# Walking a nanobody across the helices and proline loop of adenosylcobinamide kinase

## The target and the starting design

The target is adenosylcobinamide kinase from Bacillaceae, an enzyme of cobalamin (vitamin B12) synthesis; the sequence used here may be only one domain of it.

Target sequence: MHFVSGGAFQGKRKWVNAYYSLTHTPHIWHCAYERPLPPPHDEKTASVVVLEGIEQWIRERFLPYTDEQKKAMMSYMNAWEQWEKEKERTVVWIGCDIGQGIVPIEAHERAWRDAVGWSYQQLARICSRVDYVWCGINEQIK

The binder is a nanobody, a single antibody domain that reaches its target mainly through three loops, CDR1, CDR2 and CDR3. Residues are numbered sequentially along each chain shown, not by an antibody scheme.

Starting design: QVQLQESGGGLVQPGGSLRLSCAASGTGVTMAYMGWYRQAPGKERELVASILLDVTIEYAESVEGRFTISRDNVKNTLYLQMNSLKPEDTAMYYCRDYNSGSWGQGTQVTVSS

A model of the two together, with the target as the first chain:
């Protein structure tokens, strides 16, 4: 799997589109701001699945971030890895870097930042490739 | 190797109820992330409901409020309670284990007068 991170409005979507040539590639794009958490689906025509906005799915479905929610997030990531392995296809995770700036005063915003931070560490470990996108330019970290 | 077997399908009148079961067996069964899908003739297989541990349940819009997904981890069995059945619910219903990628063979549900 491929994990792509970076700040808001840094060109992550555009970079992923160009990198995978998605205008010419069978793909599905799931955006967390447009839909609930998608389970892995057997898309016979999709070569690439993009899971954009994992930070928002964490906010909506995985708080409070206890041990049960951590196990659930790991099971979710593993399910998509299993889906990728079954055929010649690629899962791409896009996550906004929300850990920058002043630490939030409100406890629920801190809990969200902590949950996202933990989840991104797991994605970075599981994914075979990791990129950070800043001002439309990638840096391959893994 | 996870093996899945669905049961509980049948013929029912509109407004009726059915309970589907999916028994999981074999090595590596966790029940951690499971789903129900359905396929009507000439249509693609569509998600009906999914359950991820005790953290989240997702339903298709067309079944929300009528269907309930649940599981029994002791029996390694997934359930789908289907209430207020409509003719458009007529399909082959499949169980999926997302972590193993296994599918069941399906159970037919037919809703007609």
């Amino acid at each position: 799997m491929h994990f792509v991170s970076g700040g808001a409005f840094q060109g992550k979507r555009k970079w992923v589109n160009a990198y995978y040539s998605l205008t010419h590639t069978p793909h599905i794009w799931h955006c967390a701001y447009e839909r609930p958490l998608p389970p892995p689906h057997d898309e016979k025509t999709a070569s690439v699945v993009v899971l954009e906005g994992i930070e928002q799915w964490i906010r909506e479905r995985f708080l409070p971030y206890t041990d049960e929610q951590k196990k659930a997030m790991m099971s979710y990531m593993n399910a998509w890895e299993q889906w990728e392995k079954e055929k010649e296809r690629t899962v791409v995770w896009i996550g906004c870097d929300i850990g920058q700036g002043i630490v939030p005063i409100e406890a629920h915003e801190r809990a969200w930042r902590d949950a996202v931070g933990w989840s991104y560490q797991q994605l970075a470990r599981i994914c075979s490739r990791v990129d950070y996108v800043w001002c439309g330019i990638n840096e391959q970290i893994k | 190797q996870v093996q899945l077997q669905e049961s509980g399908g049948g013929l029912v009148q509109p407004g009726g109820s059915l309970r589907l079961s999916c028994a999981a067996s074999g090595t590596g069964v966790t029940m951690a992330y499971m789903g129900w899908y359905r396929q009507a003739p000439g249509k693609e297989r569509e998600l009906v409901a999914s359950i991820l541990l005790d953290v989240t349940i997702e339903y298709a819009e067309s079944v929300e409020g009528r269907f309930t997904i649940s599981r029994d981890n002791v029996k390694n069995t997934l359930y789908l309670q289907m209430n207020s059945l409509k003719p458009e619910d007529t399909a082959m219903y499949y169980c999926r284990d997302y972590n193993s990628g296994s599918w069941g063979q399906g159970t037919q549900v037919t809703v007609s007068s």

Every structure and every outcome below is a prediction model's opinion of the interface, not a laboratory measurement.

In the starting model, the nanobody sat against a proline-rich loop of the target (Pro39 and Pro40) and neighbouring helices. From CDR1, binder Tyr33 lay against target Pro39, Pro40, Tyr76 and Ala79. From CDR2, binder Leu52 touched target Phe62, Ala72 and Tyr76; Leu53 touched Lys71 and Ala72; Val55 touched Phe62, Gln69 and Ala72; and Glu58 formed a salt bridge with Arg61. From CDR3, binder Tyr98 covered Pro39, Pro40 and Ala79, Asn99 hydrogen-bonded to the backbone of Ser75, and Arg96 paired with Glu86. The framework helped too, with binder Leu47 against Pro39 and the Tyr37 side chain hydrogen-bonded to the backbone of Pro40.

Each step below tried one or two mutations on the working design, meaning the best version so far. A mutation was carried forward only if the prediction improved.

## Step 1: L52D + L53Q

This step changed two neighbouring CDR2 leucines, one to aspartate and one to glutamine. The modelled interface deteriorated sharply, and the working design stayed as it was. Leu52 had rested among target Phe62, Ala72 and Tyr76, and Leu53 against Lys71 and Ala72. With both replaced, the model could not place either new side chain with confidence. A likely reason is that a charged aspartate suits the largely nonpolar surroundings of position 52 poorly, although the step does not separate the two mutations.

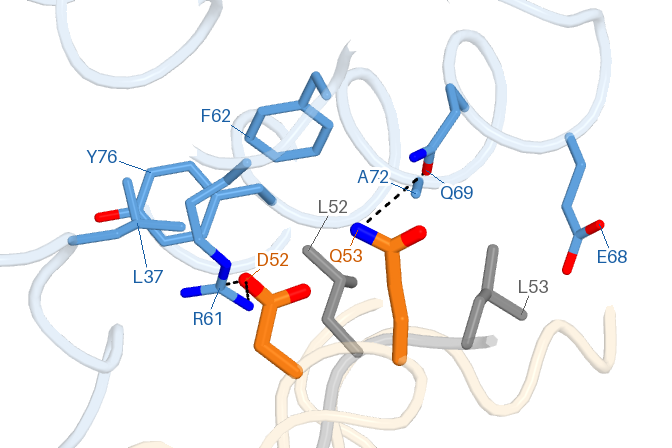
L52D and L53Q in close-up, with the old side chains in gray, the new ones in orange and target residues including Phe62, Ala72 and Tyr76 in blue. The close-ups each come from a single predicted structure, whose polar contacts are dashed; some don't hold up in repeat predictions, and the text doesn't count them.

## Step 2: V55K + E58I

Two more CDR2 positions changed together: valine 55 to lysine and glutamate 58 to isoleucine. The pair was predicted to be strongly deleterious, and neither mutation was kept. Val55 had touched target Phe62, Gln69 and Ala72, while Glu58 had paired with Arg61; afterwards neither position had a dependable placement. Isoleucine has no charge to offer Arg61, which may be part of the problem, but lysine 55 could equally have contributed.

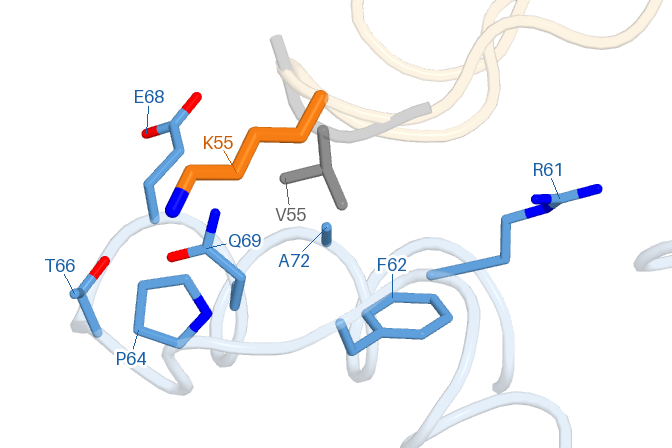
V55K laid onto the earlier design's pose, near target Phe62, Glu68, Gln69 and Ala72.

## Step 3: E58D

Here the CDR2 glutamate at 58 became aspartate, which keeps the negative charge on a side chain one carbon shorter. The mutation was predicted to be neutral, so the working design kept Glu58. The salt bridge to target Arg61 disappeared from the model, leaving Asp58 with only marginal contact with Pro36 and Leu37. The contacts alone do not explain why this cost nothing; the retained negative charge is one possible reason.

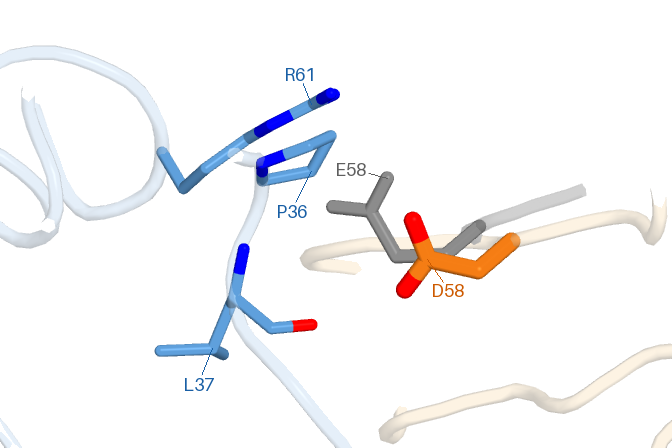
E58D in close-up, with target Pro36, Leu37 and Arg61.

## Step 4: Y98W

In CDR3, tyrosine 98 was exchanged for tryptophan, a larger aromatic residue. Computed binding went down, and Tyr98 was retained. The tyrosine had covered target Pro39, Pro40 and Ala79. The tryptophan kept Pro40 and Ala79 and added a side-chain hydrogen bond to the backbone of Pro40, but lost Pro39. Perhaps the bulkier ring fits less well beside the paired prolines, and the extra hydrogen bond did not compensate.

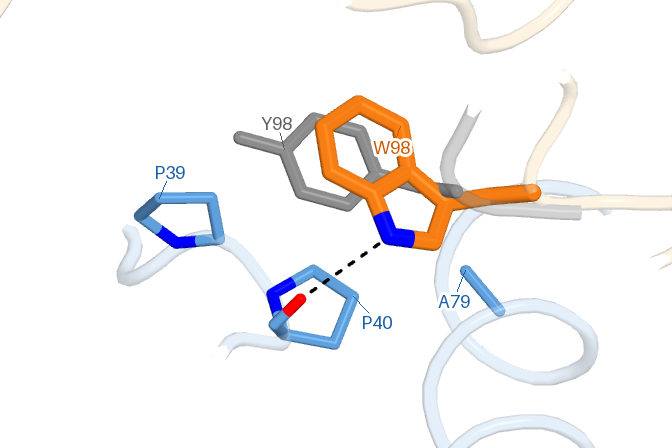
Y98W in close-up, with target Pro39, Pro40 and Ala79.

## Step 5: G101Q

Glycine 101, near the end of CDR3, became glutamine. The model saw no real change in expected binding, so the glycine stayed. Gly101 had made only slight contact with target Gln82 and Glu86, whereas Gln101 lay against Gln82, Trp83 and Glu86. This is a useful caution: a side chain can gain visible contacts without any gain in the prediction, and the contacts do not say why.

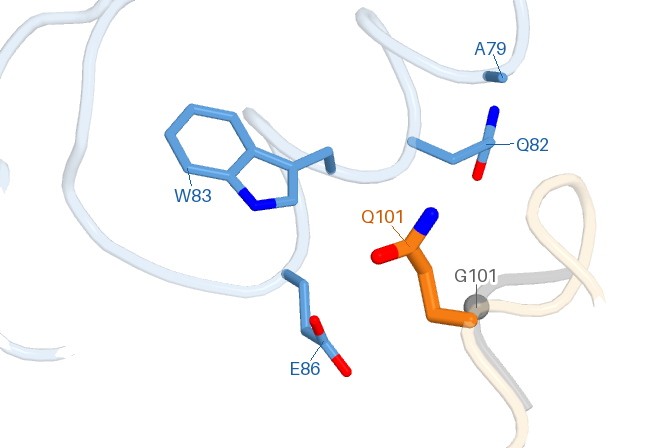
G101Q in close-up, with target Ala79, Gln82, Trp83 and Glu86.

## Step 6: L52N + L53V

The CDR2 leucines were changed again, this time to asparagine at 52 and valine at 53. Together the mutations were predicted to be neutral, and the working design kept both leucines. Asn52 lost target Phe62 and Tyr76 but stayed on Ala72, and its side chain hydrogen-bonded to that residue's backbone. Val53 kept both of its predecessor's partners, Lys71 and Ala72. Elsewhere, binder Tyr33 gained contact with Ser75 and Thr56 with Phe62. These gains may have offset the losses at 52.

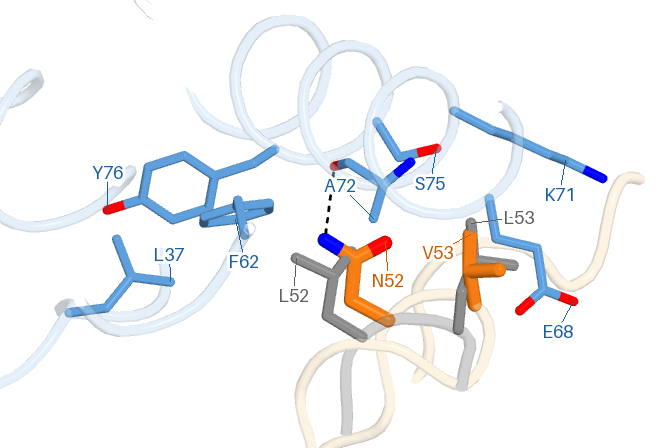
L52N and L53V in close-up, with target residues including Phe62, Lys71, Ala72 and Tyr76.

## Step 7: N99I

Asparagine 99 in CDR3 was replaced by isoleucine, trading a polar side chain for a nonpolar one. The modelled interface improved, and N99I was carried forward into the working design. The asparagine side chain had hydrogen-bonded to the backbone of target Ser75; isoleucine gave up that bond and rested against Ser75 instead. A reasonable inference is that nonpolar contact is worth more here than the single hydrogen bond.

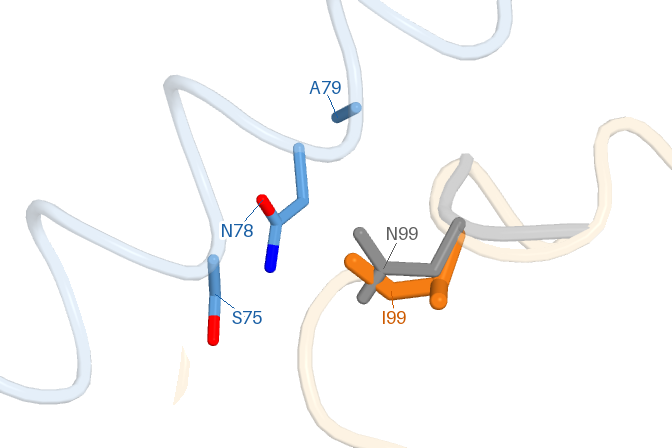
N99I in close-up, with target Ser75, Asn78 and Ala79.

## Step 8: Y33V

In CDR1, tyrosine 33 became valine, which is much smaller and has no aromatic ring. The mutation was expected to hurt binding badly, and Tyr33 was kept. The tyrosine had spanned target Pro39, Pro40, Tyr76 and Ala79, linking the proline loop to a helix. The model found no reliable position for valine, which is probably too small to cover the same surface.

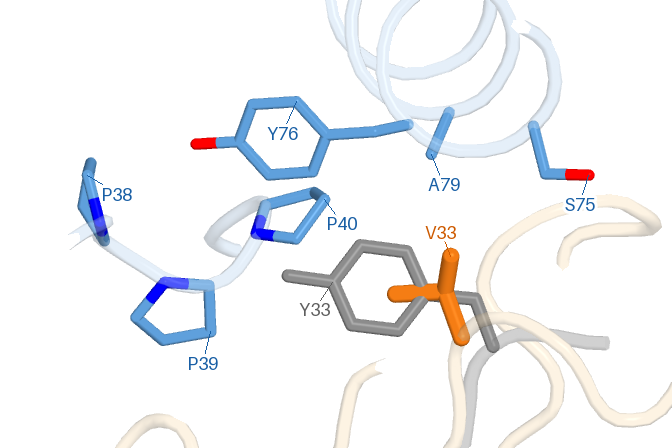
Y33V in close-up, with target residues including Pro39, Pro40, Tyr76 and Ala79.

## Step 9: G28N + I99L

This step paired a CDR1 mutation, glycine 28 to asparagine, with a CDR3 swap of isoleucine 99 for leucine. Computed binding went down steeply, and neither mutation was adopted. Residue 28 had no steady contact with the target before or after. Leu99 touched Ser75 and also Asn78 and Ala79, more than Ile99 had, while binder Glu44 moved out of its unfavourable closeness to target Glu43. Nothing in these contacts accounts for the drop, and the step cannot say which mutation caused it.

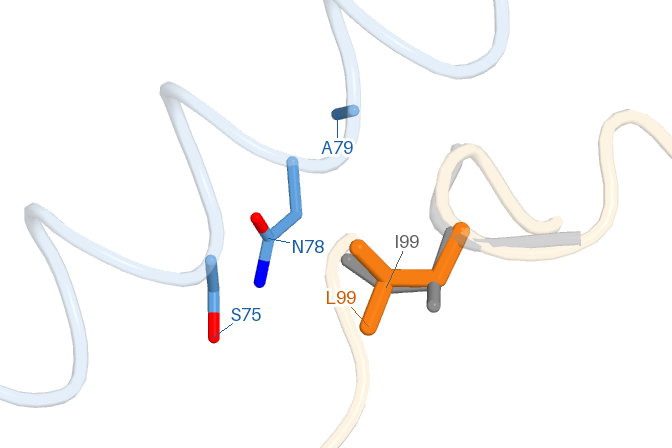
I99L in close-up, with target Ser75, Asn78 and Ala79.

## Step 10: E58L

Glutamate 58 in CDR2 was replaced by leucine, similar in length but uncharged. The modelled interface deteriorated greatly, and Glu58 stayed. Its salt bridge with target Arg61 had no counterpart in the new model, which could not place Leu58 confidently. The simplest reading is that leucine lacks the negative charge that suits a site beside an arginine.

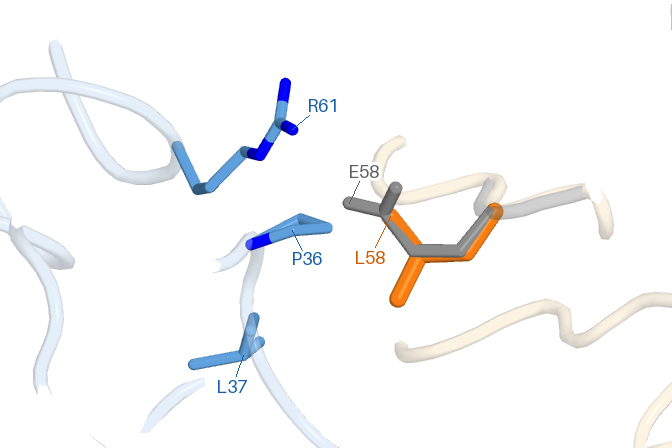
E58L laid onto the earlier design's pose, with target Pro36, Leu37 and Arg61.

## Step 11: E58D + G101Q

Two mutations tried separately before, E58D in CDR2 and G101Q in CDR3, were now combined on the design carrying Ile99. The pair was predicted to be beneficial, and both entered the working design. Asp58 now held the salt bridge with target Arg61, and binder Thr56 hydrogen-bonded to the same arginine. Gln101 lay against Gln82, Trp83 and Glu86, with its side chain hydrogen-bonded to the backbone of Ala79. The salt bridge between binder Arg96 and target Glu86 was lost, as was the repulsive closeness of binder Glu44 to target Glu43. The new polar contacts may outweigh the lost salt bridge, but the credit cannot be divided between the two mutations.

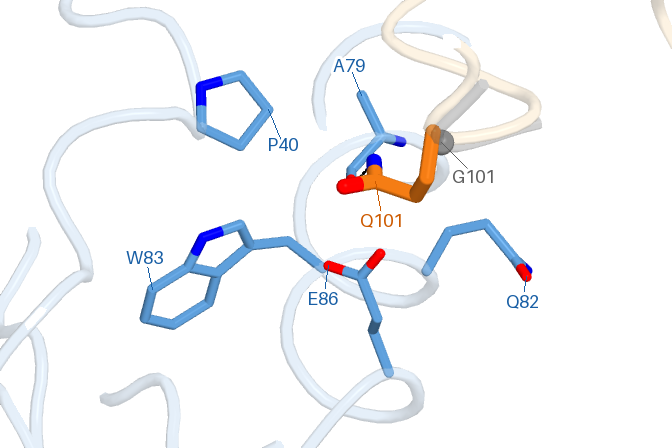
G101Q in close-up, with target Pro40, Ala79, Gln82, Trp83 and Glu86.

## Step 12: I99L

Isoleucine 99 in CDR3 was changed to leucine on its own. Expected binding held level, so the working design kept isoleucine. Ile99 by now touched target Ser75, Asn78 and Ala79, and Leu99 touched the same three. The two side chains are equally nonpolar and contain the same number of atoms, which probably makes them interchangeable here.

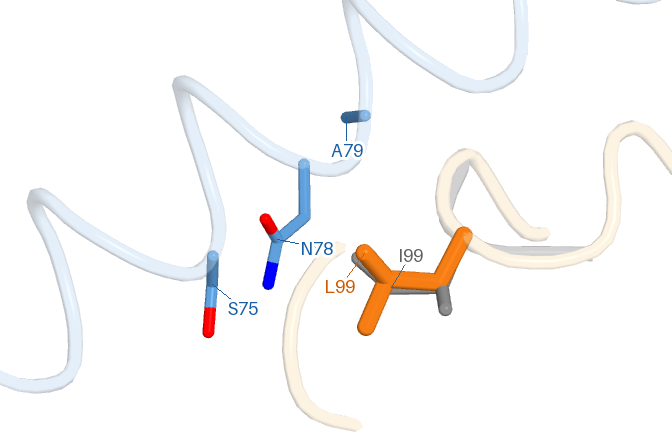
I99L in close-up, with target Ser75, Asn78 and Ala79.

## Step 13: Y33V + Y98I

Both loop tyrosines lost their rings at once, with Tyr33 in CDR1 becoming valine and Tyr98 in CDR3 becoming isoleucine. The combination was predicted to be severely deleterious, and both tyrosines remained. Tyr33 had covered target Pro39, Pro40, Tyr76 and Ala79, and Tyr98 had covered Pro39 and Pro40; neither replacement was placed with confidence. Losing two aromatic rings beside the prolines is a plausible cause. Y33V had already failed alone, so the share due to Y98I is unknown.

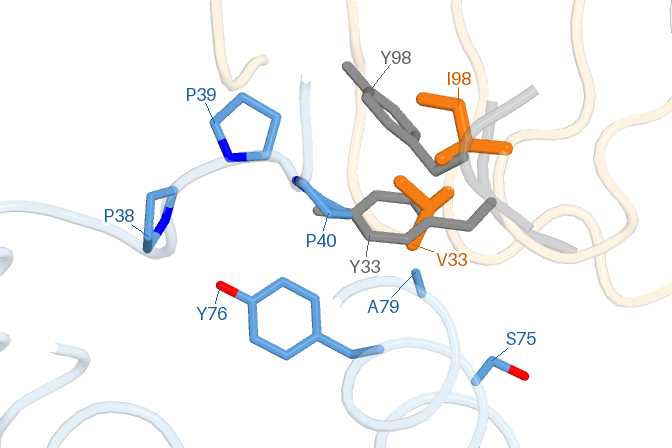
Y33V and Y98I in close-up, with target residues including Pro39, Pro40, Tyr76 and Ala79.

## Step 14: A32D + T56I

Alanine 32 in CDR1 became aspartate, and threonine 56 in CDR2 became isoleucine. The modelled interface improved, and both mutations joined the working design. Ala32 had grazed target Ser75, while Asp32 hydrogen-bonded with it. Thr56 gave up its hydrogen bond to Arg61, and Ile56 instead lay against Arg61 and Phe62, as binder Val55 let go of Phe62. A nonpolar residue beside Phe62 and a polar one beside Ser75 are both sensible matches, but their effects were not separated.

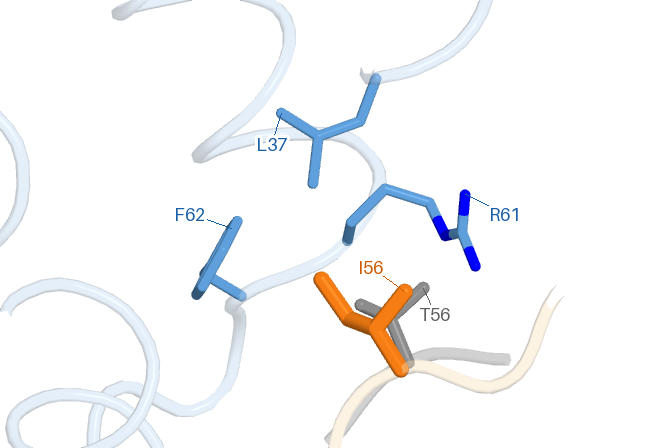
T56I in close-up, with target Leu37, Arg61 and Phe62.

## Step 15: D58E

Aspartate 58 in CDR2 was returned to glutamate, the residue of the starting design. This was expected to hurt binding severely, and Asp58 was kept. Its salt bridge with target Arg61 gave way to an uncertain placement. Charge cannot be the reason, since both residues are negative. The extra length may no longer suit the altered surroundings, although the contacts do not settle it.

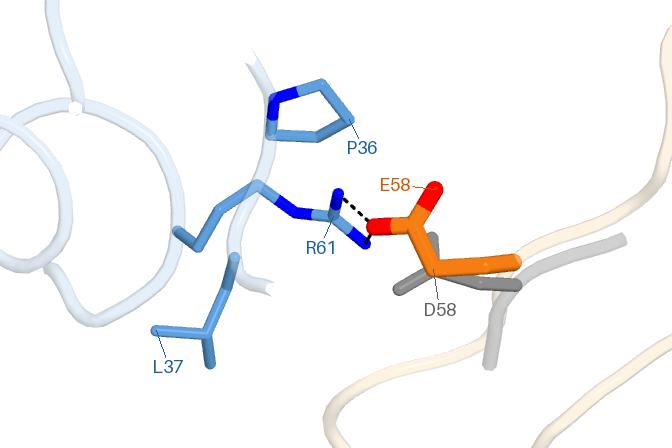
D58E in close-up, with target Pro36, Leu37 and Arg61.

## Step 16: M31G + I99L

Methionine 31 in CDR1 became glycine, alongside another change of isoleucine 99 to leucine. The pair was predicted to be neutral, and the working design was left unchanged. Residue 31 had no steady target contact in either form, and Leu99 met the same Ser75, Asn78 and Ala79 as Ile99. With so little altered at the interface, a flat result is unsurprising.

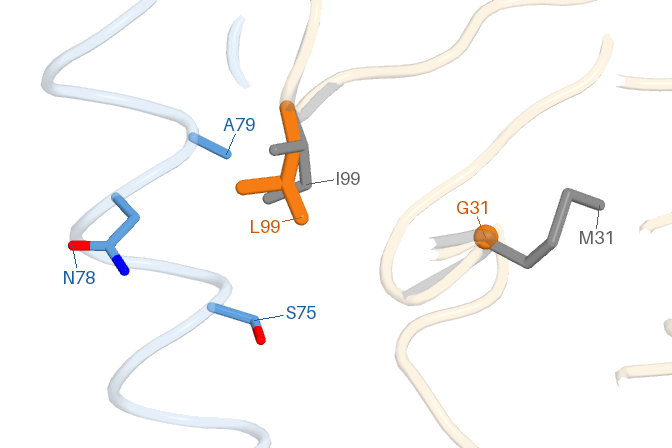
I99L and M31G in close-up, with target Ser75, Asn78 and Ala79.

## Step 17: L52F + D58E

In CDR2, leucine 52 became phenylalanine while aspartate 58 became glutamate. Computed binding went down heavily, and neither mutation was kept. Leu52 had touched target Phe62, Ala72 and Tyr76, and Asp58 had paired with Arg61; both replacements lacked a confident placement. D58E had done similar damage alone on this same design, so it may explain the whole result, and L52F remains unjudged.

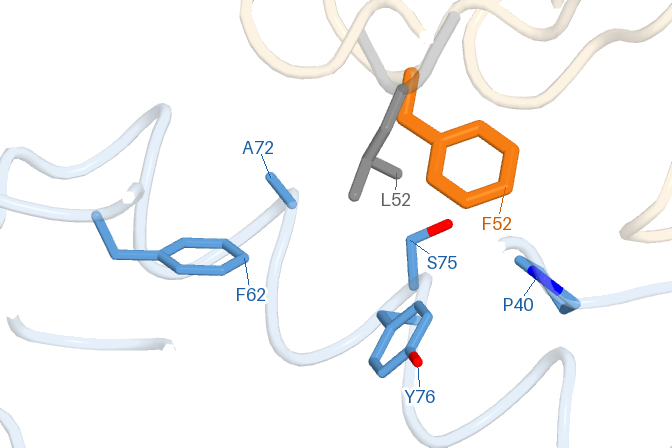
L52F in close-up, with target residues including Phe62, Ala72, Ser75 and Tyr76.

## The final design

The best design was the one reached at step 14. It carries A32D, T56I, E58D, N99I and G101Q, and its predicted binding is much better than that of the starting design.

Final design: QVQLQESGGGLVQPGGSLRLSCAASGTGVTMDYMGWYRQAPGKERELVASILLDVIIDYAESVEGRFTISRDNVKNTLYLQMNSLKPEDTAMYYCRDYISQSWGQGTQVTVSS

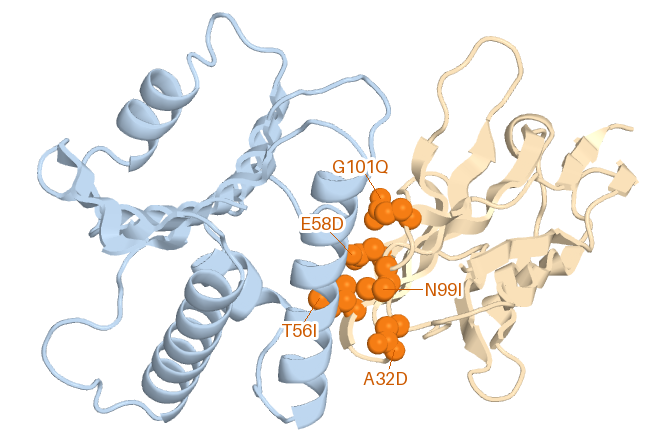
The whole final complex, with the target in pale blue, the binder in pale orange and the side chains that differ from the starting design as orange spheres.

## What this target wants from a binder

The predictions favor aromatic side chains over the target's proline loop. Tyrosine at binder position 33 looks essential, since valine failed there even alone. At position 98, tyrosine is preferred to tryptophan; isoleucine was tried only alongside Y33V.

Against target Phe62, Ala72 and Tyr76, leucine at position 52 is a sound choice. Asparagine was tolerated there together with L53V, while aspartate failed together with L53Q, so a charge is best avoided, with some doubt. Position 53 accepts leucine and probably valine. Isoleucine at 56 came in with A32D, so both have support only as a pair.

Position 58, facing Arg61, needs an acid: leucine failed alone. Which acid depends on the rest of the design. Glutamate and aspartate were equivalent at the start, but the final design strongly favors aspartate. The failure of lysine at 55 came together with the loss of that acid, so it proves little about 55.

Near Ser75, Asn78 and Ala79, position 99 favors a nonpolar side chain, with isoleucine and leucine about equal. Glutamine at 101 reaches Gln82, Trp83 and Glu86, yet it helped only in company with E58D. Asparagine at 28 is suspect, because its partner I99L was harmless alone in a later design.

The broader lesson is to match nonpolar to nonpolar and acid to arginine, and to retest mutations as the design changes, because a neutral one may become useful and a once-suitable residue may cease to fit.